Researcher: The target is Holo, from an unclassified Streptomyces: MSRPVTQVKEWILRRHPDRSDIPADLDLIENRLIDSLAFAEFLFLLEELSGRSIDRDNLQVDDFRTLTSIEEKFLGVVAR

The starting antibody Fv, numbered sequentially along each chain, is: VH: QVQLQESGPGLVKPSETLSLTCTVSGGSISSSKYAWGWIRQPPGKGLEWIGSINYNGLTYYNPSLKSRVTISVDTSKNQFSLKMNSMTAADTAVYYCARLNFGSAIARIFIENGGFDYWGQGTLVTVSS VL: QSALTQPPSVSGAPGQRVAISCTGSSANIGGGYSVHWYQQLPRTAPKLLIYGNNKRASGVPDRFSGSQSGTSASLVITGLQPEDEADYFCQSFDRSLNANVFGTGTKVTVL

Structure prediction before any mutation:
């Protein structure tokens, strides 16, 4: 069973067959690895992996720019 | 009501750098709702998008111009700016600044798929020796 | 070659209907990117007229309407009035060019 952030990486890579890997600090938005057309489906993936709802009225671009940011914001350990 | 006003030189010599500033009033350039763009129009011709910048400094440039263009924001002055290097006669145009508005939060994040809802009056830049 | 092509001109008498096409491709309009329309009166800046394919900007009369189908879009002006004489541009995002692109422009003449 792969970690949630690994599943996010694999989801992105499946949509970009010319790329073999995504470094954790690579900007996903500037590199067009996530774009506006795919973003709604991407949010569903994050909600499914985290088990939490994402507030679509208060989206912040910096939360989605890297795999590290996505993991820290949405996929971290549910402790509190 | 938001207003935009271009300022800068009307005449630039070949090979020199164009530097334009857009002053925004009636709204905040730091707003997470909008992005800010530069568009040009050669006399009697169509419109060409140069590039855009959002509140957190994320920039997108027209790839045909990207090697020569820098867009920046100065939040303390409520301004954003255009620098374009290596100007030639083909760069003679009216230069507009404009606000980019988006139909959804998703479109806003990507600074694409939006419309330009407020424009400056434009400033003619002539490239001549 | 422009990514969004428009007829160079269209004309109509006052009260008539004119339509302006914007022909794109699967890289832009056909890829799901919205079309926006601008009116440019002589020696003025463009003004947003239609956004999101078919939504009128604030203050735009309901005689202006937009639509999109497949890889193309259309701006329709009904009840044509003398003040509608202007240049009209469509705009979309093109994924293959990674750029916002404007159409070639259409001059509307009121006869």
């Amino acid at each position: 069973m792969s970690r949630p952030v690994t599943q996010v990486k694999e989801w992105i890579l499946r949509r970009h067959p010319d790329r073999s890997d995504i470094p954790a600090d690579l900007d996903l938005i500037e590199n067009r690895l996530i774009d506006s057309l795919a973003f709604a489906e991407f949010l569903f993936l994050l909600e499914e992996l985290s088990g939490r709802s994402i507030d679509r009225d208060n989206l912040q671009v910096d939360d989605f720019r890297t795999l590290t940011s996505i993991e820290e914001k949405f996929l971290g350990v549910v402790a509190r | 009501q938001v207003q935009l006003q271009e300022s800068g030189p009307g005449l630039v010599k070949p090979s020199e750098t164009l530097s334009l500033t857009c002053t925004v009033s009636g709204g905040s350039i730091s707003s997470s709702k909008y992005a800010w763009g530069w568009i040009r129009q050669p006399p009697g011709k169509g419109l060409e998008w140069i590039g855009s910048i959002n509140y957190n400094g994320l920039t997108y440039y027209n790839p045909s111009l990207k090697s020569r263009v820098t867009i920046s924001v100065d939040t303390s002055k409520n301004q954003f700016s255009l620098k374009m290097n290596s100007m030639t006669a083909a760069d003679t145009a009216v230069y507009y600044c404009a606000r980019l508005n988006f139909g959804s939060a998703i479109a806003r994040i990507f600074i694409e798929n939006g419309g330009f809802d407020y424009w400056g009056q434009g400033t003619l830049v002539t490239v001549s020796s | 070659q422009s990514a969004l092509t428009q007829p160079p001109s269209v004309s109509g008498a006052p009260g008539q209907r004119v339509a302006i096409s914007c022909t794109g491709s699967s890289a832009n309009i056909g890829g799901g990117y919205s079309v926006h329309w601008y009116q440019q009166l002589p020696r003025t800046a463009p003004k947003l007229l239609i956004y999101g394919n078919n939504k009128r900007a604030s203050g735009v009369p309901d005689r202006f309407s937009g639509s999109q189908s497949g890889t193309s879009a259309s701006l329709v002006i009904t009840g044509l009035q003398p003040e509608d004489e202007a240049d009209y541009f469509c705009q979309s995002f093109d994924r293959s060019l990674n750029a916002n692109v404007f159409g070639t422009g259409t001059k509307v003449t009121v006869l």

Modeller: All structures and outcomes here are computed predictions, and none has been confirmed by experiment.

Researcher: The first design swaps heavy-chain Y to F at position 60 and F to L at position 102. Y60 rests against target R32, while F102 has no lasting contact. What happens?

Modeller: The pair is predicted to be helpful and becomes the reference. F60 keeps target R32 and adds I29 and E30, while L102 stays clear. Losing the hydroxyl may let the ring settle closer, though neither swap is tested alone.

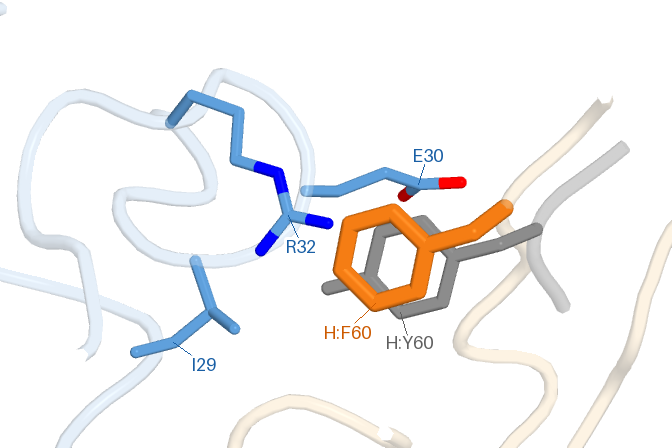
Heavy-chain Y to F at position 60, with the old side chain gray, the new one orange, and target I29, E30 and R32 blue. In every panel, a dashed line is a polar contact in that particular model; the text counts only contacts that most of the models share.

Researcher: What about heavy-chain F to Y at position 110 with light-chain Y to S at position 33? F110 nestles among target I29, I34, D35, S36 and F39; Y33 grazes S36.

Modeller: This is expected to be a much weaker binder. Y110 keeps those neighbours and hydrogen-bonds to the target backbone, but S33 loses contact and light-chain N98 loses its hydrogen bond to target R32. Burying a hydroxyl may cost more than it returns.

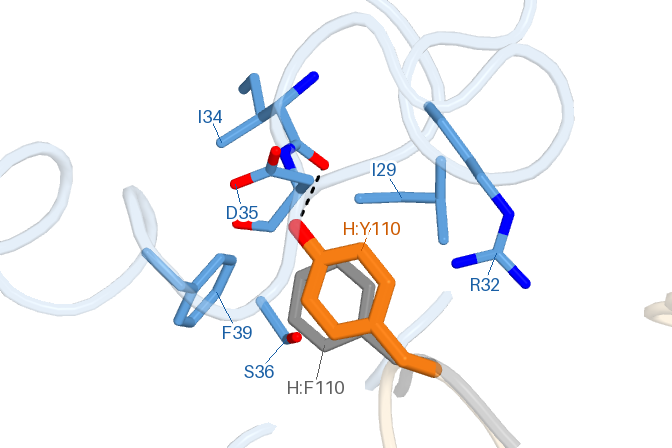
Heavy-chain F to Y at position 110, among target I29, I34, D35 and F39.

Researcher: And heavy-chain F to M at position 60 with I to Y at position 109? F60 covers target I29, E30 and R32; I109 meets F39, L59, V61 and F64.

Modeller: They are predicted to be very harmful. No reliable arrangement emerges, so I can only suggest that tyrosine is too bulky for that hydrophobic patch.

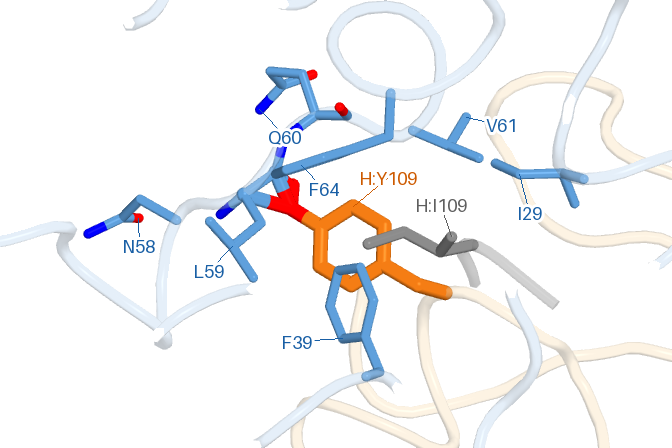
Heavy-chain I to Y at position 109, with target F39, L59, V61 and F64.

Researcher: Next are heavy-chain L to F at position 58 and F to Y at position 60. Both old residues touch target I29 and E30, with L58 also on R65 and F60 on R32.

Modeller: Binding is far less likely, by the model. F58 lies against target V61 and R65, and Y60 only brushes I29 and R32. Lost packing around I29 and E30 probably matters.

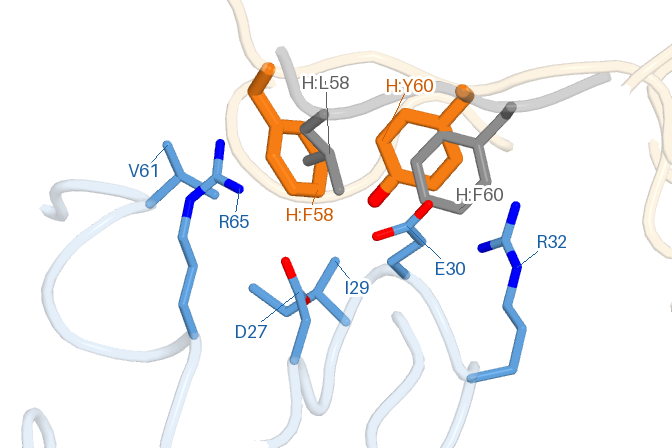
Heavy-chain L to F at position 58 and F to Y at position 60, near target I29, E30, R32 and R65.

Researcher: What if heavy-chain L58, on target I29, E30 and R65, changes alone, L to M at position 58?

Modeller: That is expected to reduce affinity sharply. Methionine keeps those partners and adds target V61, so the contacts don't explain it. Leucine's branched, less flexible shape may fit better.

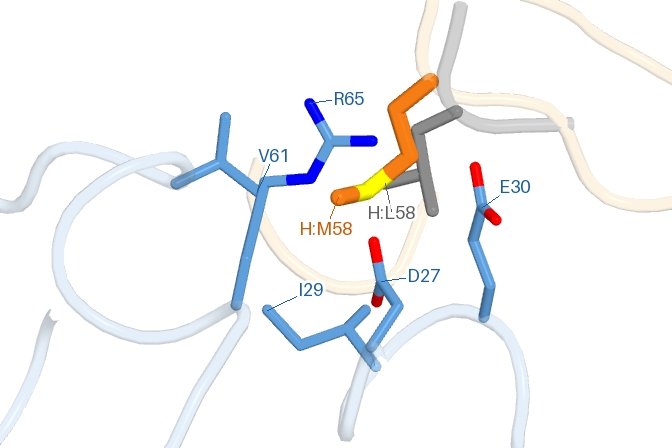
Heavy-chain L to M at position 58, beside target I29, E30, V61 and R65.

Researcher: Heavy-chain E112 forms a salt bridge with target R32 and a hydrogen bond with S36. How does E to F at position 112 fare?

Modeller: It is predicted to be strongly deleterious. The complex cannot be placed with confidence, plausibly because phenylalanine can supply neither interaction.

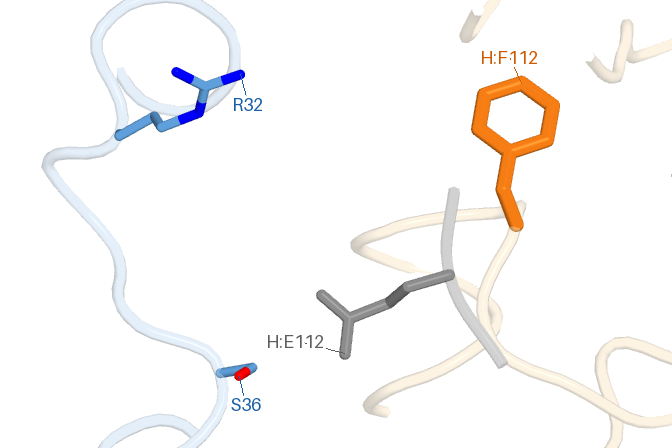
Heavy-chain E to F at position 112, with target R32 and S36.

Researcher: Now take heavy-chain N to S at position 54 and N to S at position 56. N54 skims target V61, and N56 has a backbone hydrogen bond with R65.

Modeller: A much weaker binder is expected. S54 loses contact and S56 only grazes target V61, D62 and R65, although heavy-chain T59 gains a hydrogen bond to E30. The loop may have shifted.

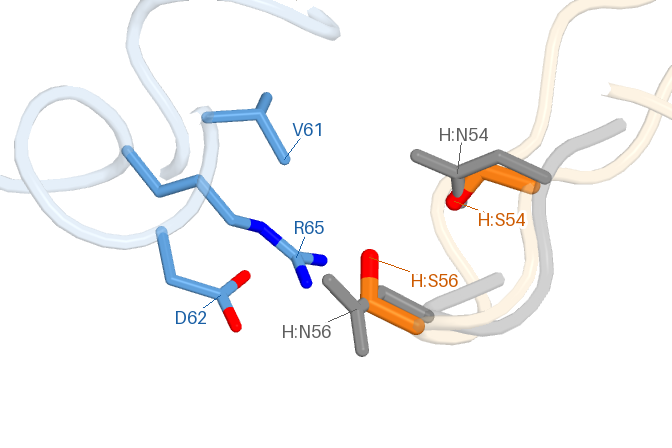
Heavy-chain N to S at positions 54 and 56, near target V61, D62 and R65.

Researcher: And heavy-chain N to S at position 56 alone, starting from that same bond with target R65?

Modeller: This swap is predicted to be beneficial and joins the reference. Serine keeps the backbone bond and adds further hydrogen bonding to R65, which its short hydroxyl may suit. That points to position 54 as the previous design's problem.

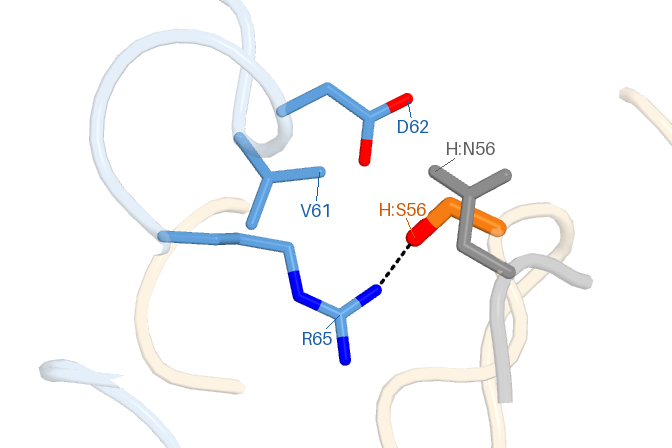
Heavy-chain N to S at position 56, beside target D62 and R65.

Researcher: What of heavy-chain L to Y at position 58 with F to Y at position 110? L58 touches target I29, E30 and R65; F110 sits between I29, I34 to S36, and F39.

Modeller: The model makes binding much less likely and gives no dependable geometry. Both sites may resist a larger, more polar side chain.

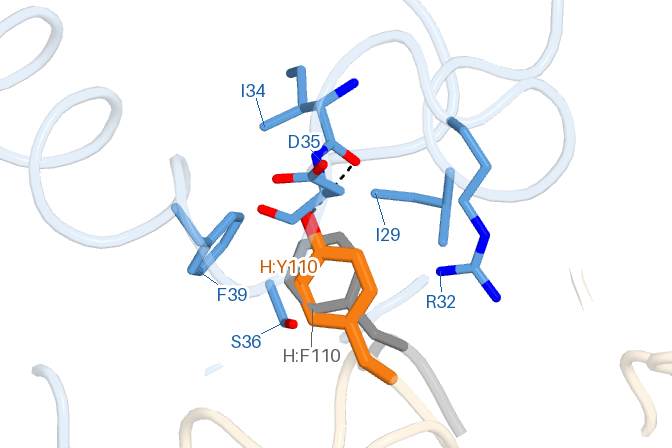
Heavy-chain F to Y at position 110, with target I29, I34, S36 and F39.

Researcher: Heavy-chain I106 leans on target F39. What does I to V at position 106 do?

Modeller: It is predicted to be neutral, and the reference keeps isoleucine. Valine still reaches F39, so the extra carbon seems dispensable.

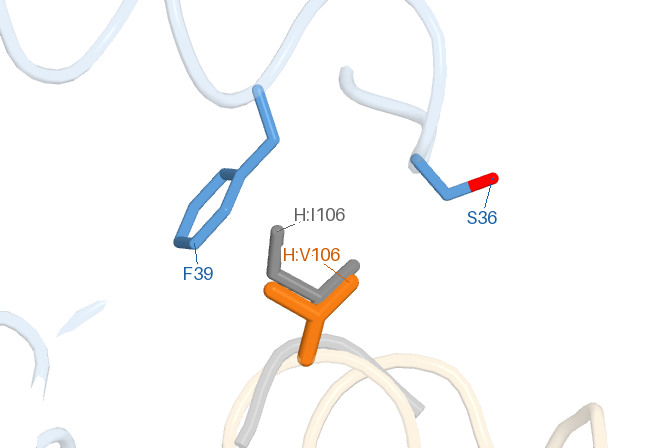
Heavy-chain I to V at position 106, near target S36 and F39.

Researcher: Consider heavy-chain A to P at position 105 with light-chain Y to K at position 33. A105 contacts target L59; Y33 brushes S36 and L37.

Modeller: These are expected to enhance affinity, and both enter the reference. P105 meets target D57 and L59, heavy-chain I109 gains Q60, and K33 only skims S36. Proline may steady the loop, but its share cannot be separated.

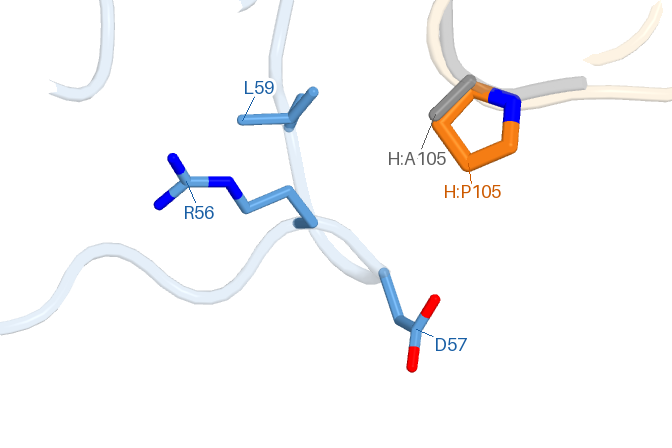
Heavy-chain A to P at position 105, beside target D57 and L59.

Researcher: How about heavy-chain S to N at position 56 with light-chain R to K at position 95? S56 now hydrogen-bonds to target D62 and R65, while R95 grazes L37.

Modeller: The pair is predicted to be harmful. N56 still bonds to target D62 but keeps only the backbone bond with R65. K95 lies against target D35 and L37, near the like-charged R32. Reduced bonding to R65 would fit the earlier preference for serine.

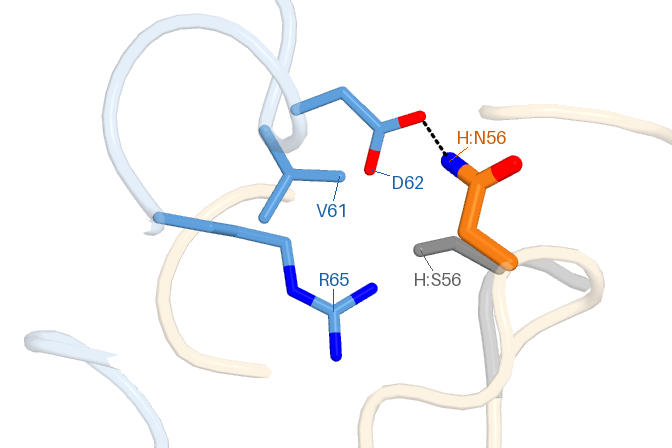
Heavy-chain S to N at position 56, with target D62 and R65.

Researcher: Then come heavy-chain N to S at position 54 and G to V at position 114. N54 just reaches target V61; G114 has no stable contact.

Modeller: Affinity is expected to fall steeply. Neither new residue holds the target, heavy-chain S56 loses hydrogen bonds to target D62 and R65, and heavy-chain I109 leaves Q60. N54 may support its loop's shape, though replacing glycine could also hurt.

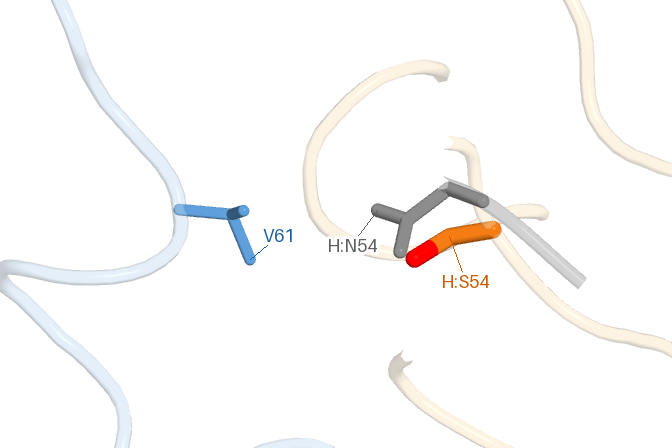
Heavy-chain N to S at position 54, near target V61.

Researcher: What follows from light-chain G to L at position 31 and R to K at position 95? G31 is off the target, and R95 lightly touches target L37.

Modeller: This design is expected to be a stronger binder and becomes the reference. L31 brushes target L37. K95 forms a salt bridge with target D35, hydrogen-bonds to S36 and rests on L37, perhaps outweighing repulsion from R32. Neither swap is isolated.

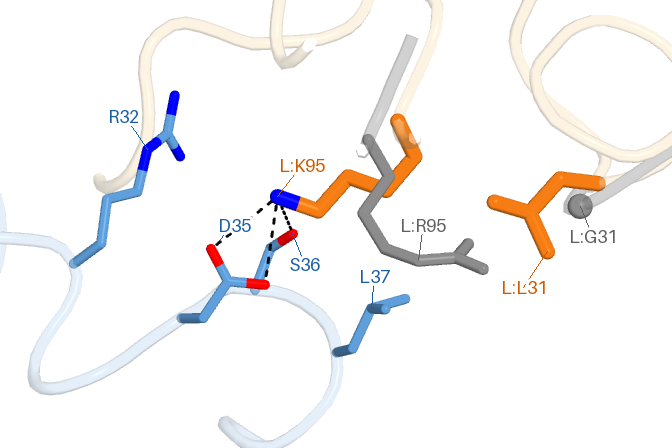
Light-chain G to L at position 31 and R to K at position 95, with target R32, D35, S36 and L37.

Researcher: And heavy-chain F to T at position 60 with light-chain K to E at position 95? F60 covers target I29, E30 and R32; K95 engages D35, S36 and L37.

Modeller: Together they are predicted to be highly deleterious. T60 loses contact, E95 merely grazes target L37, and heavy-chain S56 loses its bond to D62. Threonine is probably too small, and target D35 may repel glutamate.

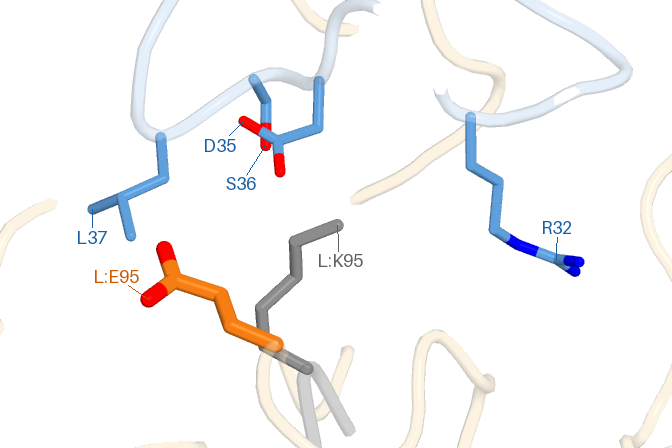
Light-chain K to E at position 95, near target R32, D35 and L37.

Researcher: Take heavy-chain Y to H at position 55 and L to H at position 58. Y55 rests on target V61, and L58 on I29, E30 and R65.

Modeller: By the model, this is far less likely to bind. H55 disengages, H58 lies on target V61 and R65, and heavy-chain F60 loses E30 and R32. Polar histidines may unsettle the loop's packing.

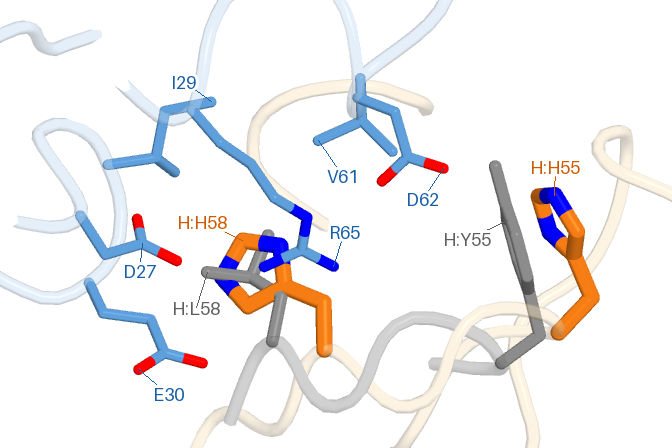
Heavy-chain Y to H at position 55 and L to H at position 58, with target I29, E30, V61 and R65.

Researcher: What about heavy-chain I to A at position 106 and F to L at position 110? Both old residues touch target F39, and F110 also meets I29, I34, D35 and S36.

Modeller: The prediction is that they are very harmful. A106 retains target F39. L110 gains a backbone bond with target R32 but loses I29, D35 and F39, suggesting leucine cannot fill the ring's space.

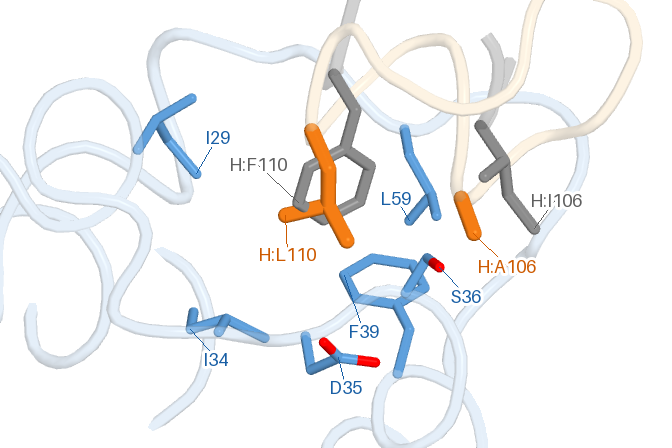
Heavy-chain I to A at position 106 and F to L at position 110, among target I29, I34, S36 and F39.

Researcher: Which design is best overall?

Modeller: The last reference, expected to be a much stronger binder than the start. It carries heavy-chain S56, F60, L102 and P105, and light-chain L31, K33 and K95: VH: QVQLQESGPGLVKPSETLSLTCTVSGGSISSSKYAWGWIRQPPGKGLEWIGSINYSGLTFYNPSLKSRVTISVDTSKNQFSLKMNSMTAADTAVYYCARLNLGSPIARIFIENGGFDYWGQGTLVTVSS VL: QSALTQPPSVSGAPGQRVAISCTGSSANIGLGKSVHWYQQLPRTAPKLLIYGNNKRASGVPDRFSGSQSGTSASLVITGLQPEDEADYFCQSFDKSLNANVFGTGTKVTVL

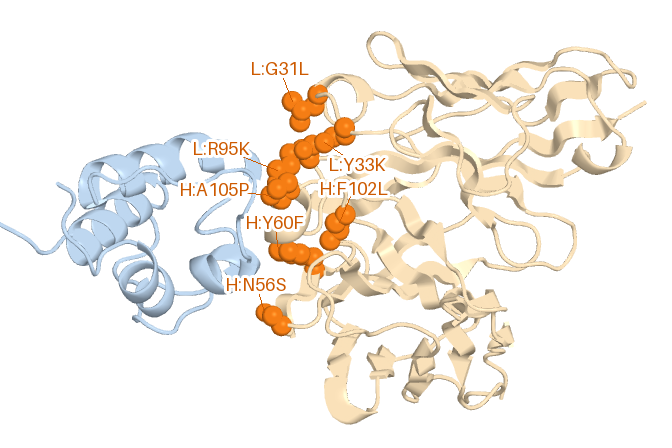
The final complex, with the target pale blue, the binder pale orange and the changed side chains as orange spheres.

Researcher: So what does this target want?

Modeller: The predictions favor hydrophobic packing from the heavy-chain loops: L58 and F60 over target I29 and E30, F110 between I29 and F39, and I109 against L59, V61 and F64. Around these, they favor a small hydroxyl at heavy-chain 56 for target D62 and R65, an acid at heavy-chain 112 for R32 and, on paired evidence only, heavy-chain P105 by L59 and light-chain K95 by D35. Heavy-chain 106 accepts isoleucine or valine.

They disfavor replacing heavy-chain L58, even with methionine, or losing heavy-chain N54 or E112. Paired swaps also caution against tyrosine at heavy-chain 109, tyrosine or leucine at 110, a nonaromatic residue at 60, and an acid at light-chain 95.